The nanobody covered a patch of strands, loops and helix edges on the glucitol/sorbitol-specific IIA component of the PTS system from Enterococcus asini. Leucines and aromatic residues lay across this surface, with an acidic loop along one side.

Target sequence: MIDGKIIDIGEEALAEDDNLVLFFGPTVTPGLRPYAVVQEITRPEEITLRVGRQILFGGESYQIQAVGSLAEANLKAIGHVTMVFGEVSQPELVNAIYLSPAKVPDFTVGQLIQYPGGAQDE

Starting nanobody: QVQLVESGGGLVQAGGSLKVSCAASGRTSKILLMAWFRQAPGKEREFVSGITIEGNTDYADSVKGRFTISRDNTKNTVSLQMDSLKPEDTAVYYCAAARSSGDPPEIPEGYHYWGQGTQVTVSS

Modelled complex:
């Protein structure tokens, strides 16, 4: 698995009744940072997002239900992805990962995020 | 979860001005990008202008210098001031919104919330 770490949480990033969480890498702009969970990923190029694979948030396992067509590329390039903790929308968001269960993790600064990666066979 | 309603369309003479507006309602938090697209009869929907929650704007070349997009984040509204209107600006104007970012603003597939459209007709 590929390790990421939450390095900041914007004051608007975690809305009480919102199952949609925006992730950005360290290059997030000041205007977007209030809305973002900011993460730093160790080997982002090794990430492979596939339906049925899992993402771990502080060791808690979430299963990938759907992956938007641009989500993997943007996550690799700049750490940016939208995580939706709920049902796959119609139409599907192109820069999103849809996850189950439909419960937003209790995100904290310093928390480990683990992504599936092709490096599993190293 | 997001509803978009356009208003302000109408008939205007060439060289005139018109302002169209779009109001977002429902779950409006994290609407990071709002845009205007337009579709003339028999043509494909085309990008007109977009604006991010940070206020960064983009315009199609055909409207640069004539159209001005603005956004009120408090009201969750986006407006398009259209000056120096030409007959080729005649179209249905659609508001679009995204709660996600990372796509070029001109790509319609990056927007999952669309309004019903408002007709703008420019007479010669």
């Amino acid at each position: 698995m590929i390790d990421g770490k939450i390095i900041d949480i914007g004051e608007e990033a975690l809305a009480e009744d919102d199952n949609l969480v925006l992730f950005f890498g360290p290059t997030v702009t000041p205007g977007l940072r209030p809305y973002a969970v900011v993460q730093e990923i160790t080997r982002p190029e090794e990430i492979t997002l596939r339906v049925g694979r899992q993402i771990l948030f502080g060791g808690e396992s979430y299963q990938i239900q759907a992956v938007g067509s641009l989500a993997e590329a943007n996550l690799k390039a700049i750490g940016h992805v939208t995580m939706v903790f709920g049902e796959v929308s119609q139409p599907e968001l192109v820069n999103a990962i849809y996850l189950s269960p439909a419960k937003v993790p209790d995100f904290t600064v310093g928390q480990l995020i683990q992504y599936p990666g092709g490096a599993q066979d190293e | 979860q997001v509803q978009l309603v356009e208003s302000g369309g109408g008939l205007v003479q060439a060289g005139g001005s018109l302002k169209v507006s779009c109001a977002a309602s429902g779950r409006t938090s994290k609407i990071l990008l709002m845009a205007w697209f337009r579709q003339a009869p028999g043509k494909e929907r085309e990008f007109v202008s977009g604006i991010t929650i940070e206020g960064n704007t983009d315009y199609a070349d055909s409207v640069k210098g004539r159209f001005t997009i603005s956004r009120d984040n408090t009201k969750n509204t986006v407006s398009l001031q259209m000056d120096s209107l030409k007959p080729e600006d005649t179209a249905v104007y659609y508001c679009a919104a995204a709660r996600s970012s990372g796509d070029p603003p001109e790509i319609p597939e990056g927007y999952h919330y669309w309004g019903q459209g408002t007709q703008v007709t420019v007479s010669s």

All structures and outcomes described here were computed, and none was measured. Numbering runs sequentially along each chain, without an antibody scheme. Every swap was made in the binder and compared with the parent, the best design up to that point.

At the start, the binder's CDR1 faced the acidic loop, with Arg27 and Lys30 forming salt bridges to target Asp17 and Asp18, respectively. CDR2 lay against target Gly31, Leu32 and Tyr35, while CDR3 reached from target Asp18 across to His80, Thr82 and Leu93.

The first step changed glutamate 109 to histidine in CDR3, and the design ranked about the same. The glutamate had only grazed target Val94, whereas the histidine rested on target Pro91. Neither the new contact nor the lost charge seemed to matter much, and the parent was kept.

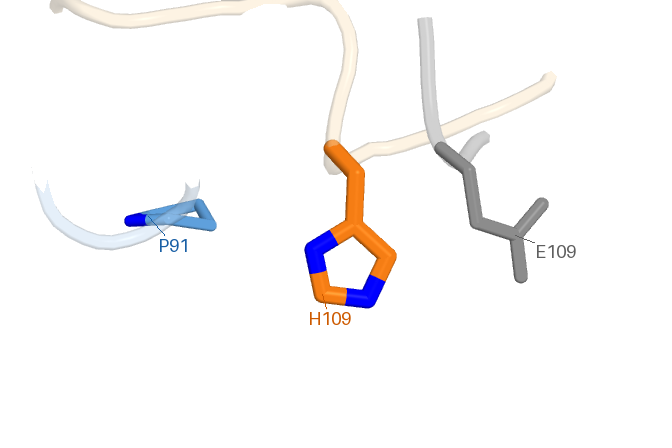
Glutamate 109 to histidine beside target Pro91, with the old side chain in gray, the new one in orange and target residues in blue. In every panel, a dashed line is a polar contact in that particular model; a bond that most other predictions lack is treated as absent in the text.

Swapping serine 101 to asparagine, also in CDR3, left predicted binding essentially unchanged. The serine had hydrogen-bonded to target His80 through both side chain and backbone. Asparagine instead packed against that histidine and target Phe24, perhaps an even trade of polar contact for buried surface. It was not retained.

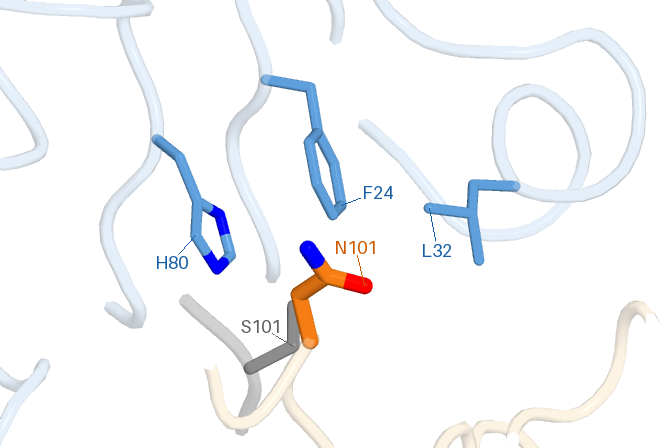
Serine 101 to asparagine near target Phe24, Leu32 and His80.

Serine 29 to asparagine together with arginine 99 to isoleucine ranked worse. The model could no longer place the binder with confidence. Ser29 in CDR1 had been marginal to the interface, but Arg99 in CDR3 had formed a salt bridge with target Asp18 and lain against target Leu20. Isoleucine cannot supply that charge, making it the likelier cause, though the swaps were not separated.

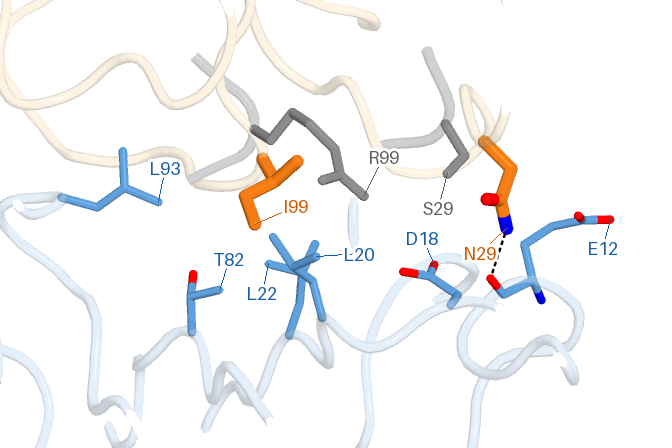
Arginine 99 to isoleucine and serine 29 to asparagine, with target Glu12, Asp18, Leu20 and Leu22.

Leucine 32 to serine with arginine 99 to tryptophan made the design much less likely to bind, by the model. Again no reliable pose emerged. The binder's Leu32, in CDR1, had packed on target Leu22 and Leu32, a greasy surface that a small polar serine would cover poorly. Tryptophan also removed the charge facing target Asp18, so either swap could have done the damage.

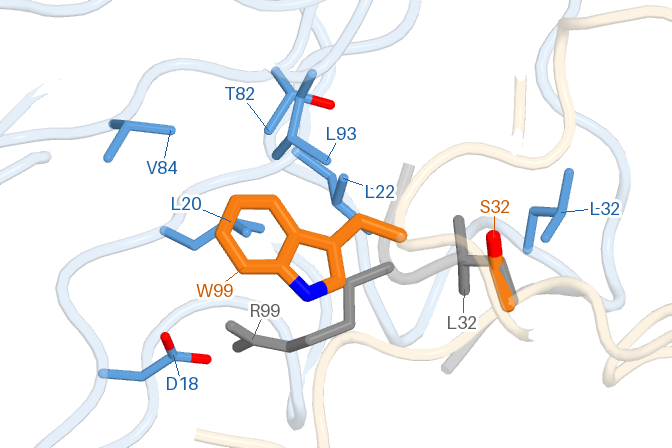
Arginine 99 to tryptophan and leucine 32 to serine, laid onto the earlier design's pose, near target Asp18, Leu20, Leu22 and Leu32.

The next step, arginine 99 to glutamate, ranked far worse. This single swap was enough to leave the binding pose uncertain. It put a negative charge where the salt bridge to target Asp18 had been, presumably turning attraction into repulsion. The starting design remained the parent.

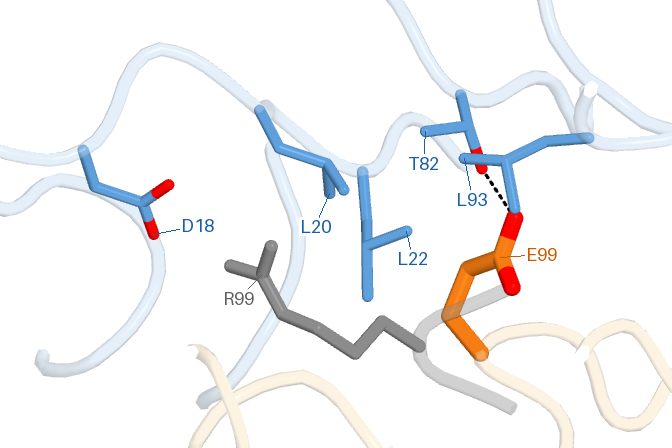
Arginine 99 to glutamate among target Asp18, Leu20, Leu22, Thr82 and Leu93.

Changing aspartate 103 to valine in CDR3 was predicted to strengthen binding. The aspartate had hovered near target Leu70 and Asn74, while valine packed on target Leu70 and Val94. The backbone of neighbouring Gly102 also gained a hydrogen bond to target Asn74. A carboxylate is costly to strip of water, so a small hydrophobic group probably suited this spot better. This design became the parent.

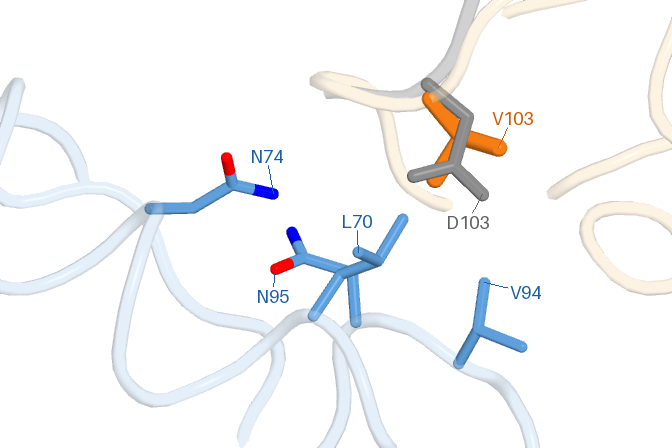
Aspartate 103 to valine among target Leu70, Asn74, Val94 and Asn95.

With arginine 99 to lysine and glycine 110 to serine, the design ranked far better. Lysine preserved the salt bridge to target Asp18 and the packing on Leu20, and added a backbone hydrogen bond to target Thr82. Ser110 in CDR3 only brushed target Leu93 and Val94. CDR1 adjusted too: Arg27 moved its hydrogen bond from the backbone of target Asp17 to that of Glu16, and the backbone of Thr28 bonded to Glu16 as well. Val103 lost its contact with target Leu70.

The slimmer lysine may have let the loops settle closer, or serine may have stiffened CDR3. The credit could not be divided, and both swaps were carried forward.

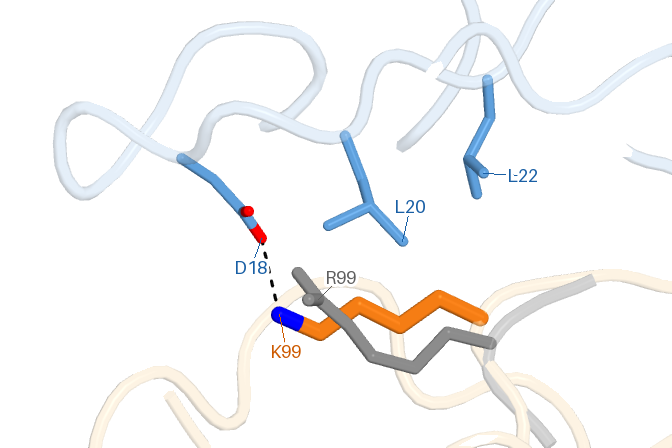
Arginine 99 to lysine beside target Asp18, Leu20 and Leu22.

Glutamate 54 to leucine plus serine 101 to alanine made binding more likely, by the model. In CDR2, leucine gave up the glutamate's hydrogen bonds to target Thr29 and the Gly31 backbone but still packed on target Gly31 and Leu32. Ala101 kept the backbone bond to target His80 and packed against His80 and Phe24. Elsewhere, Ser29 gained a hydrogen bond to target Glu16. Shedding polar groups beside a largely nonpolar surface may have helped, though neither swap was tested alone. The pair went into the new parent.

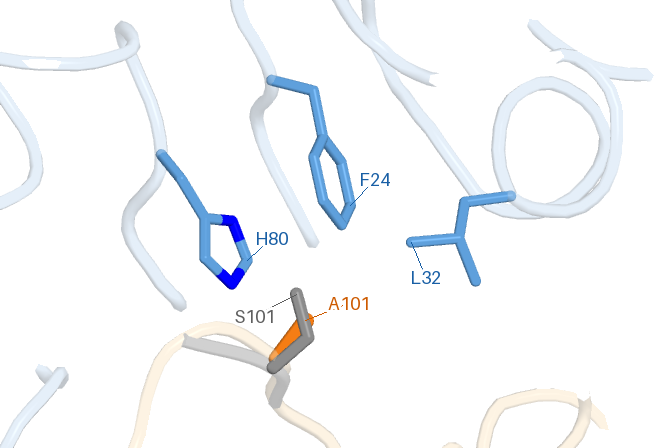
Serine 101 to alanine beside target Phe24, Leu32 and His80.

Threonine 28 to arginine, combined with glutamate 109 to histidine, was predicted to weaken binding greatly. Arg28 lost the threonine's backbone bond to target Glu16 and found no stable partner, despite the acidic surroundings, and Ser29 let go of Glu16 too. His109 kept what glutamate had in this parent: packing on target Pro91 and a backbone-to-backbone bond with Val94. Since that swap had been neutral earlier, suspicion fell on position 28.

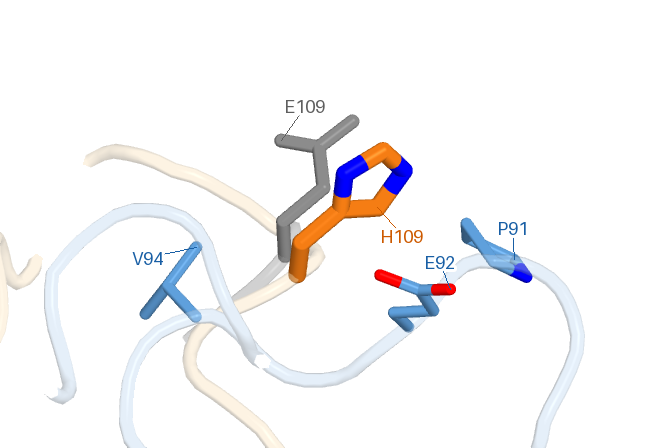
Glutamate 109 to histidine near target Pro91, Glu92 and Val94.

A step pairing glycine 102 to arginine with tyrosine 111 to valine, both in CDR3, ranked far worse. Arginine retained the backbone bond to target Asn74 and added packing on target Ile78 and His80. Valine lost the tyrosine's faint contact with target Leu93, and the binder's Leu32 came off target Phe24. These changes hardly explained so large a fall; the loop may have depended on the flexible glycine or the bulky tyrosine for its shape.

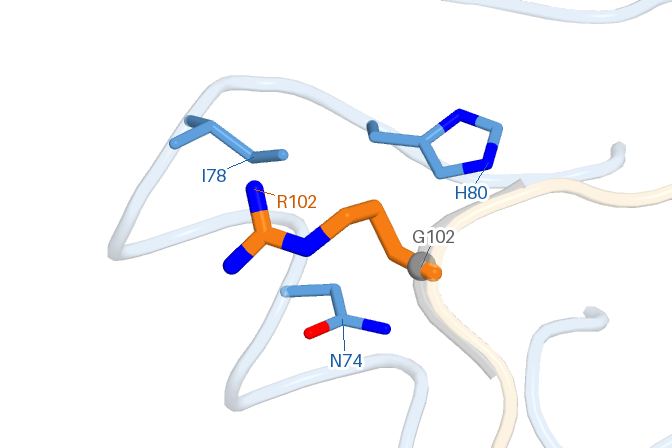
Glycine 102 to arginine with target Asn74, Ile78 and His80.

On its own, threonine 28 to serine left the design far less likely to bind, by the model. Removing just a methyl group cost the backbone bond to target Glu16, and neighbouring Arg27 lost its contacts with target Glu16 and Asp18. Because threonine had bonded through its backbone, its branched side chain probably served to hold CDR1 in shape. That reading also fitted the result with arginine, which likewise lacks a branch next to the backbone.

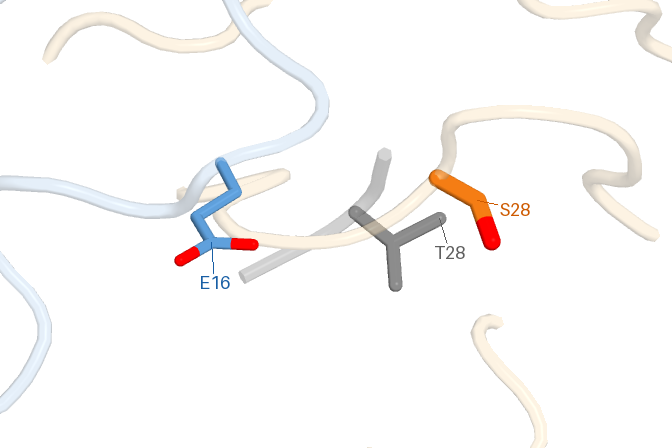
Threonine 28 to serine beside target Glu16.

Swapping serine 100 to proline in CDR3 sharply weakened predicted binding. The serine had hydrogen-bonded to target Asn95, and the variant had no dependable pose. Proline lacks both the hydroxyl and the backbone NH, and its ring may have distorted the stretch between Lys99 and Ala101, each of which had bonded to the target through its backbone.

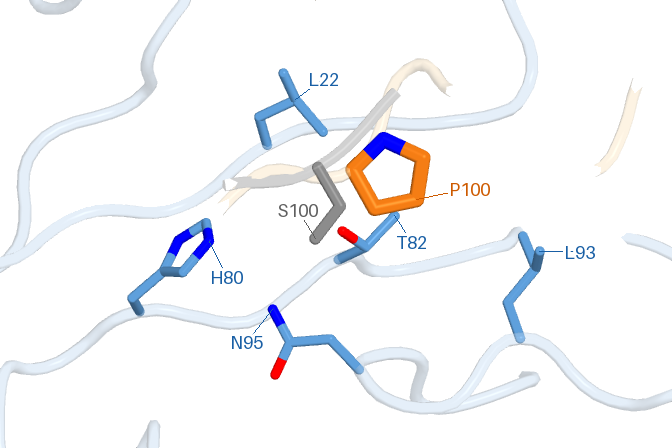
Serine 100 to proline near target His80, Thr82, Leu93 and Asn95.

Glutamate 109 to phenylalanine made no real difference to the ranking. The aromatic ring packed on target Pro91 as glutamate had, and the backbone bond to target Val94 persisted. As with histidine in the first step, the side chain's identity seemed unimportant. The parent stayed.

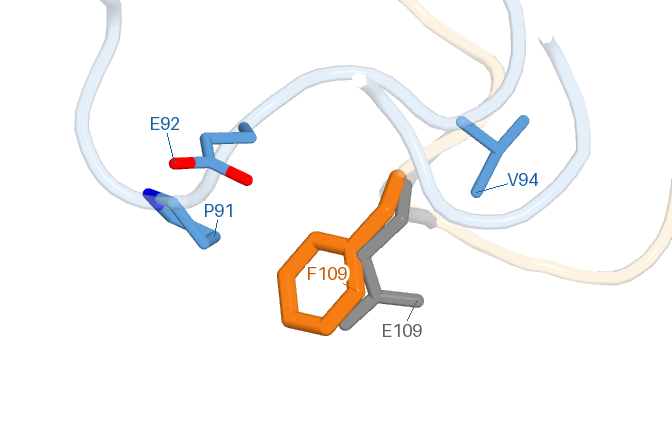
Glutamate 109 to phenylalanine near target Pro91, Glu92 and Val94.

After leucine 54 to asparagine and tyrosine 113 to phenylalanine, the design was about as likely to bind as its parent, by the model. Asparagine only skimmed target Thr29, Gly31 and Leu32, and Phe113 in CDR3 lost a fleeting contact with target Leu20. The leucine's packing therefore looked dispensable. Any earlier benefit at position 54 may have come from removing the glutamate's charge. Neither swap was kept.

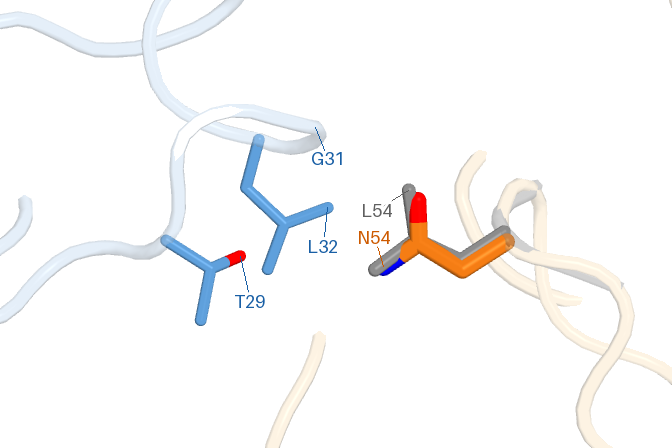
Leucine 54 to asparagine beside target Thr29, Gly31 and Leu32.

Lysine 99 to asparagine with serine 100 to threonine ranked far worse. The short, neutral asparagine lost the salt bridge to target Asp18 and the backbone bond to Thr82, and scarcely reached Leu20. The binder's CDR1 also lost contacts with target Glu16. Thr100 kept the bond to target Asn95 and added one to Thr82, so the missing charge was the more plausible cause, consistent with the other variants at position 99.

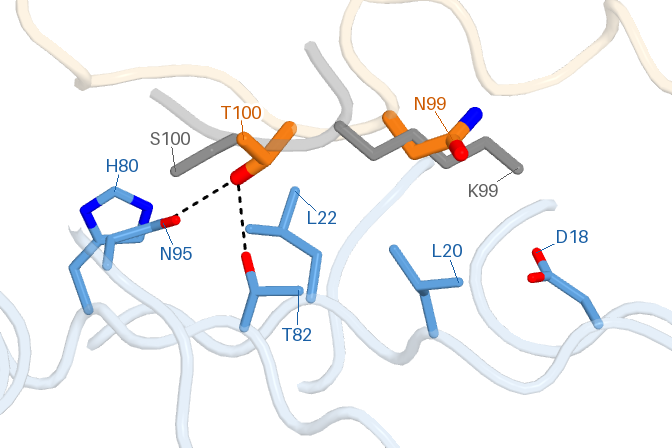
Serine 100 to threonine and lysine 99 to asparagine, with target Asp18, Leu20, Thr82 and Asn95.

Lysine 30 to glycine and histidine 112 to glutamine were together predicted to weaken binding. The lysine had hydrogen-bonded to the backbone of target Ala13 and Leu20 and packed on Ala13, Asp18, Leu22 and Tyr35. Glycine left only glancing contact with the last two, and Ser29 turned from target Glu16 to Glu12. In CDR3, Gln112 kept the histidine's packing on target Leu93 and added Leu20, so the space vacated by lysine probably accounted for the decline.

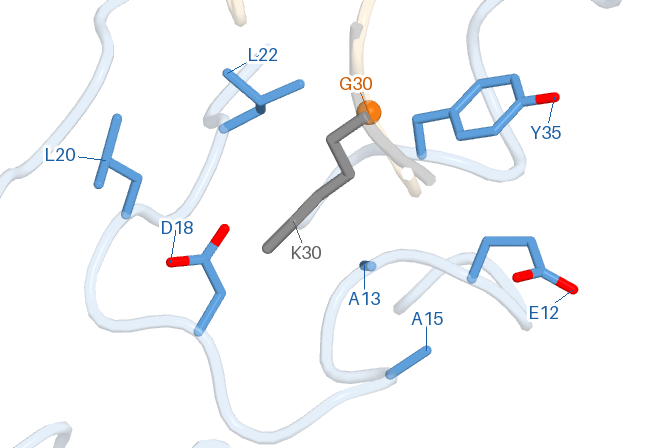
Lysine 30 to glycine among target Ala13, Asp18, Leu20, Leu22 and Tyr35.

Leucine 32 to isoleucine with tyrosine 111 to aspartate ranked far below the parent. The model found no convincing placement. The binder's leucine had nestled against target Leu22, Phe24, Leu32 and Tyr35, and isoleucine, though equally hydrophobic, branches differently and may have fitted poorly. Alternatively, a charge replacing the aromatic ring at 111 may have unsettled CDR3.

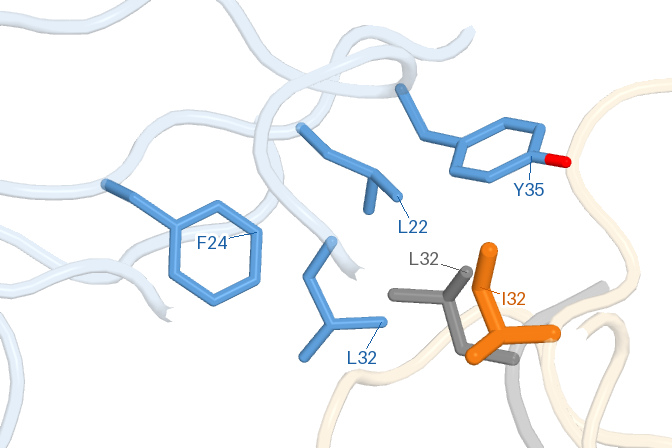
Leucine 32 to isoleucine against target Leu22, Phe24, Leu32 and Tyr35.

Changing isoleucine 107 to glycine and tyrosine 111 to leucine made binding much less likely, by the model. These CDR3 residues had only grazed target Val94 and Leu93, respectively, and neither replacement held a contact. Over in CDR1, Arg27 and Thr28 lost their grip on target Glu16. That distant effect suggested that the larger side chains had supported the binder's shape, although Tyr111 was never changed alone.

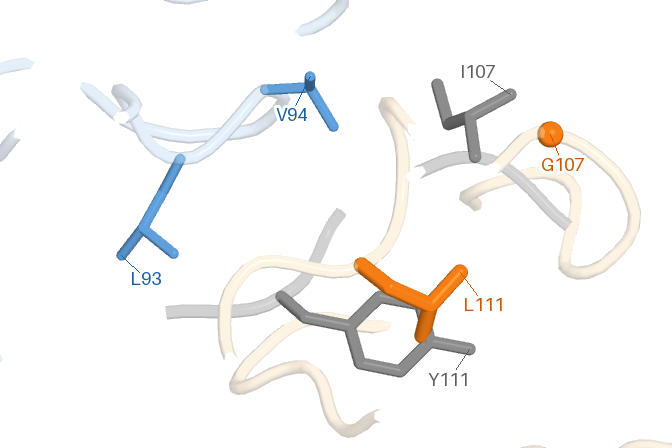
Tyrosine 111 to leucine and isoleucine 107 to glycine near target Leu93 and Val94.

The best design overall came from the eighth step and ranked far better than the start, with a confidently predicted interface. It carried glutamate 54 to leucine, arginine 99 to lysine, serine 101 to alanine, aspartate 103 to valine and glycine 110 to serine.

Final nanobody: QVQLVESGGGLVQAGGSLKVSCAASGRTSKILLMAWFRQAPGKEREFVSGITILGNTDYADSVKGRFTISRDNTKNTVSLQMDSLKPEDTAVYYCAAAKSAGVPPEIPESYHYWGQGTQVTVSS

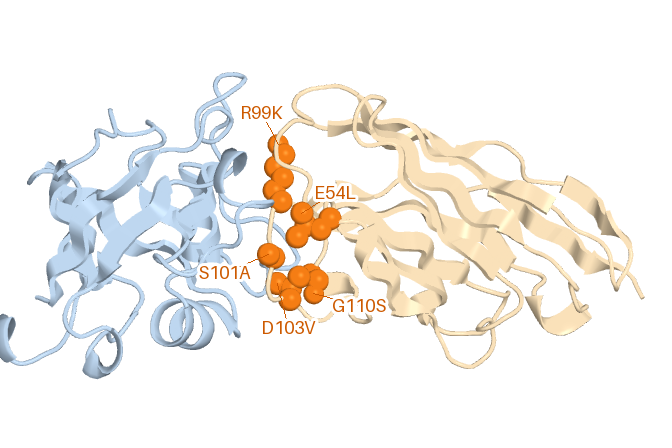
The whole final complex, with the target in pale blue, the binder in pale orange and side chains that differ from the start as orange spheres.

Against this target, the predictions favored a positive charge at binder position 99 facing target Asp18, with lysine in the best design. In CDR1 they favored Thr28, apparently to hold the loop against target Glu16, the long Lys30 reaching the target backbone, and Leu32 on the hydrophobic patch around target Leu22 and Phe24, though the last two were only changed in pairs. In CDR3 they favored Ser100 by target Asn95, followed by compact Ala101, Gly102 and Val103 along target His80, Asn74 and Val94. Position 109 tolerated varied side chains, and 54 seemed to accept either leucine or asparagine.

The model disfavored neutral or acidic residues at 99, proline at 100, aspartate at 103 and even a serine at 28. Every design that replaced Tyr111 also ranked far worse, so the predictions favored leaving that ring in place despite its slight contact with the target.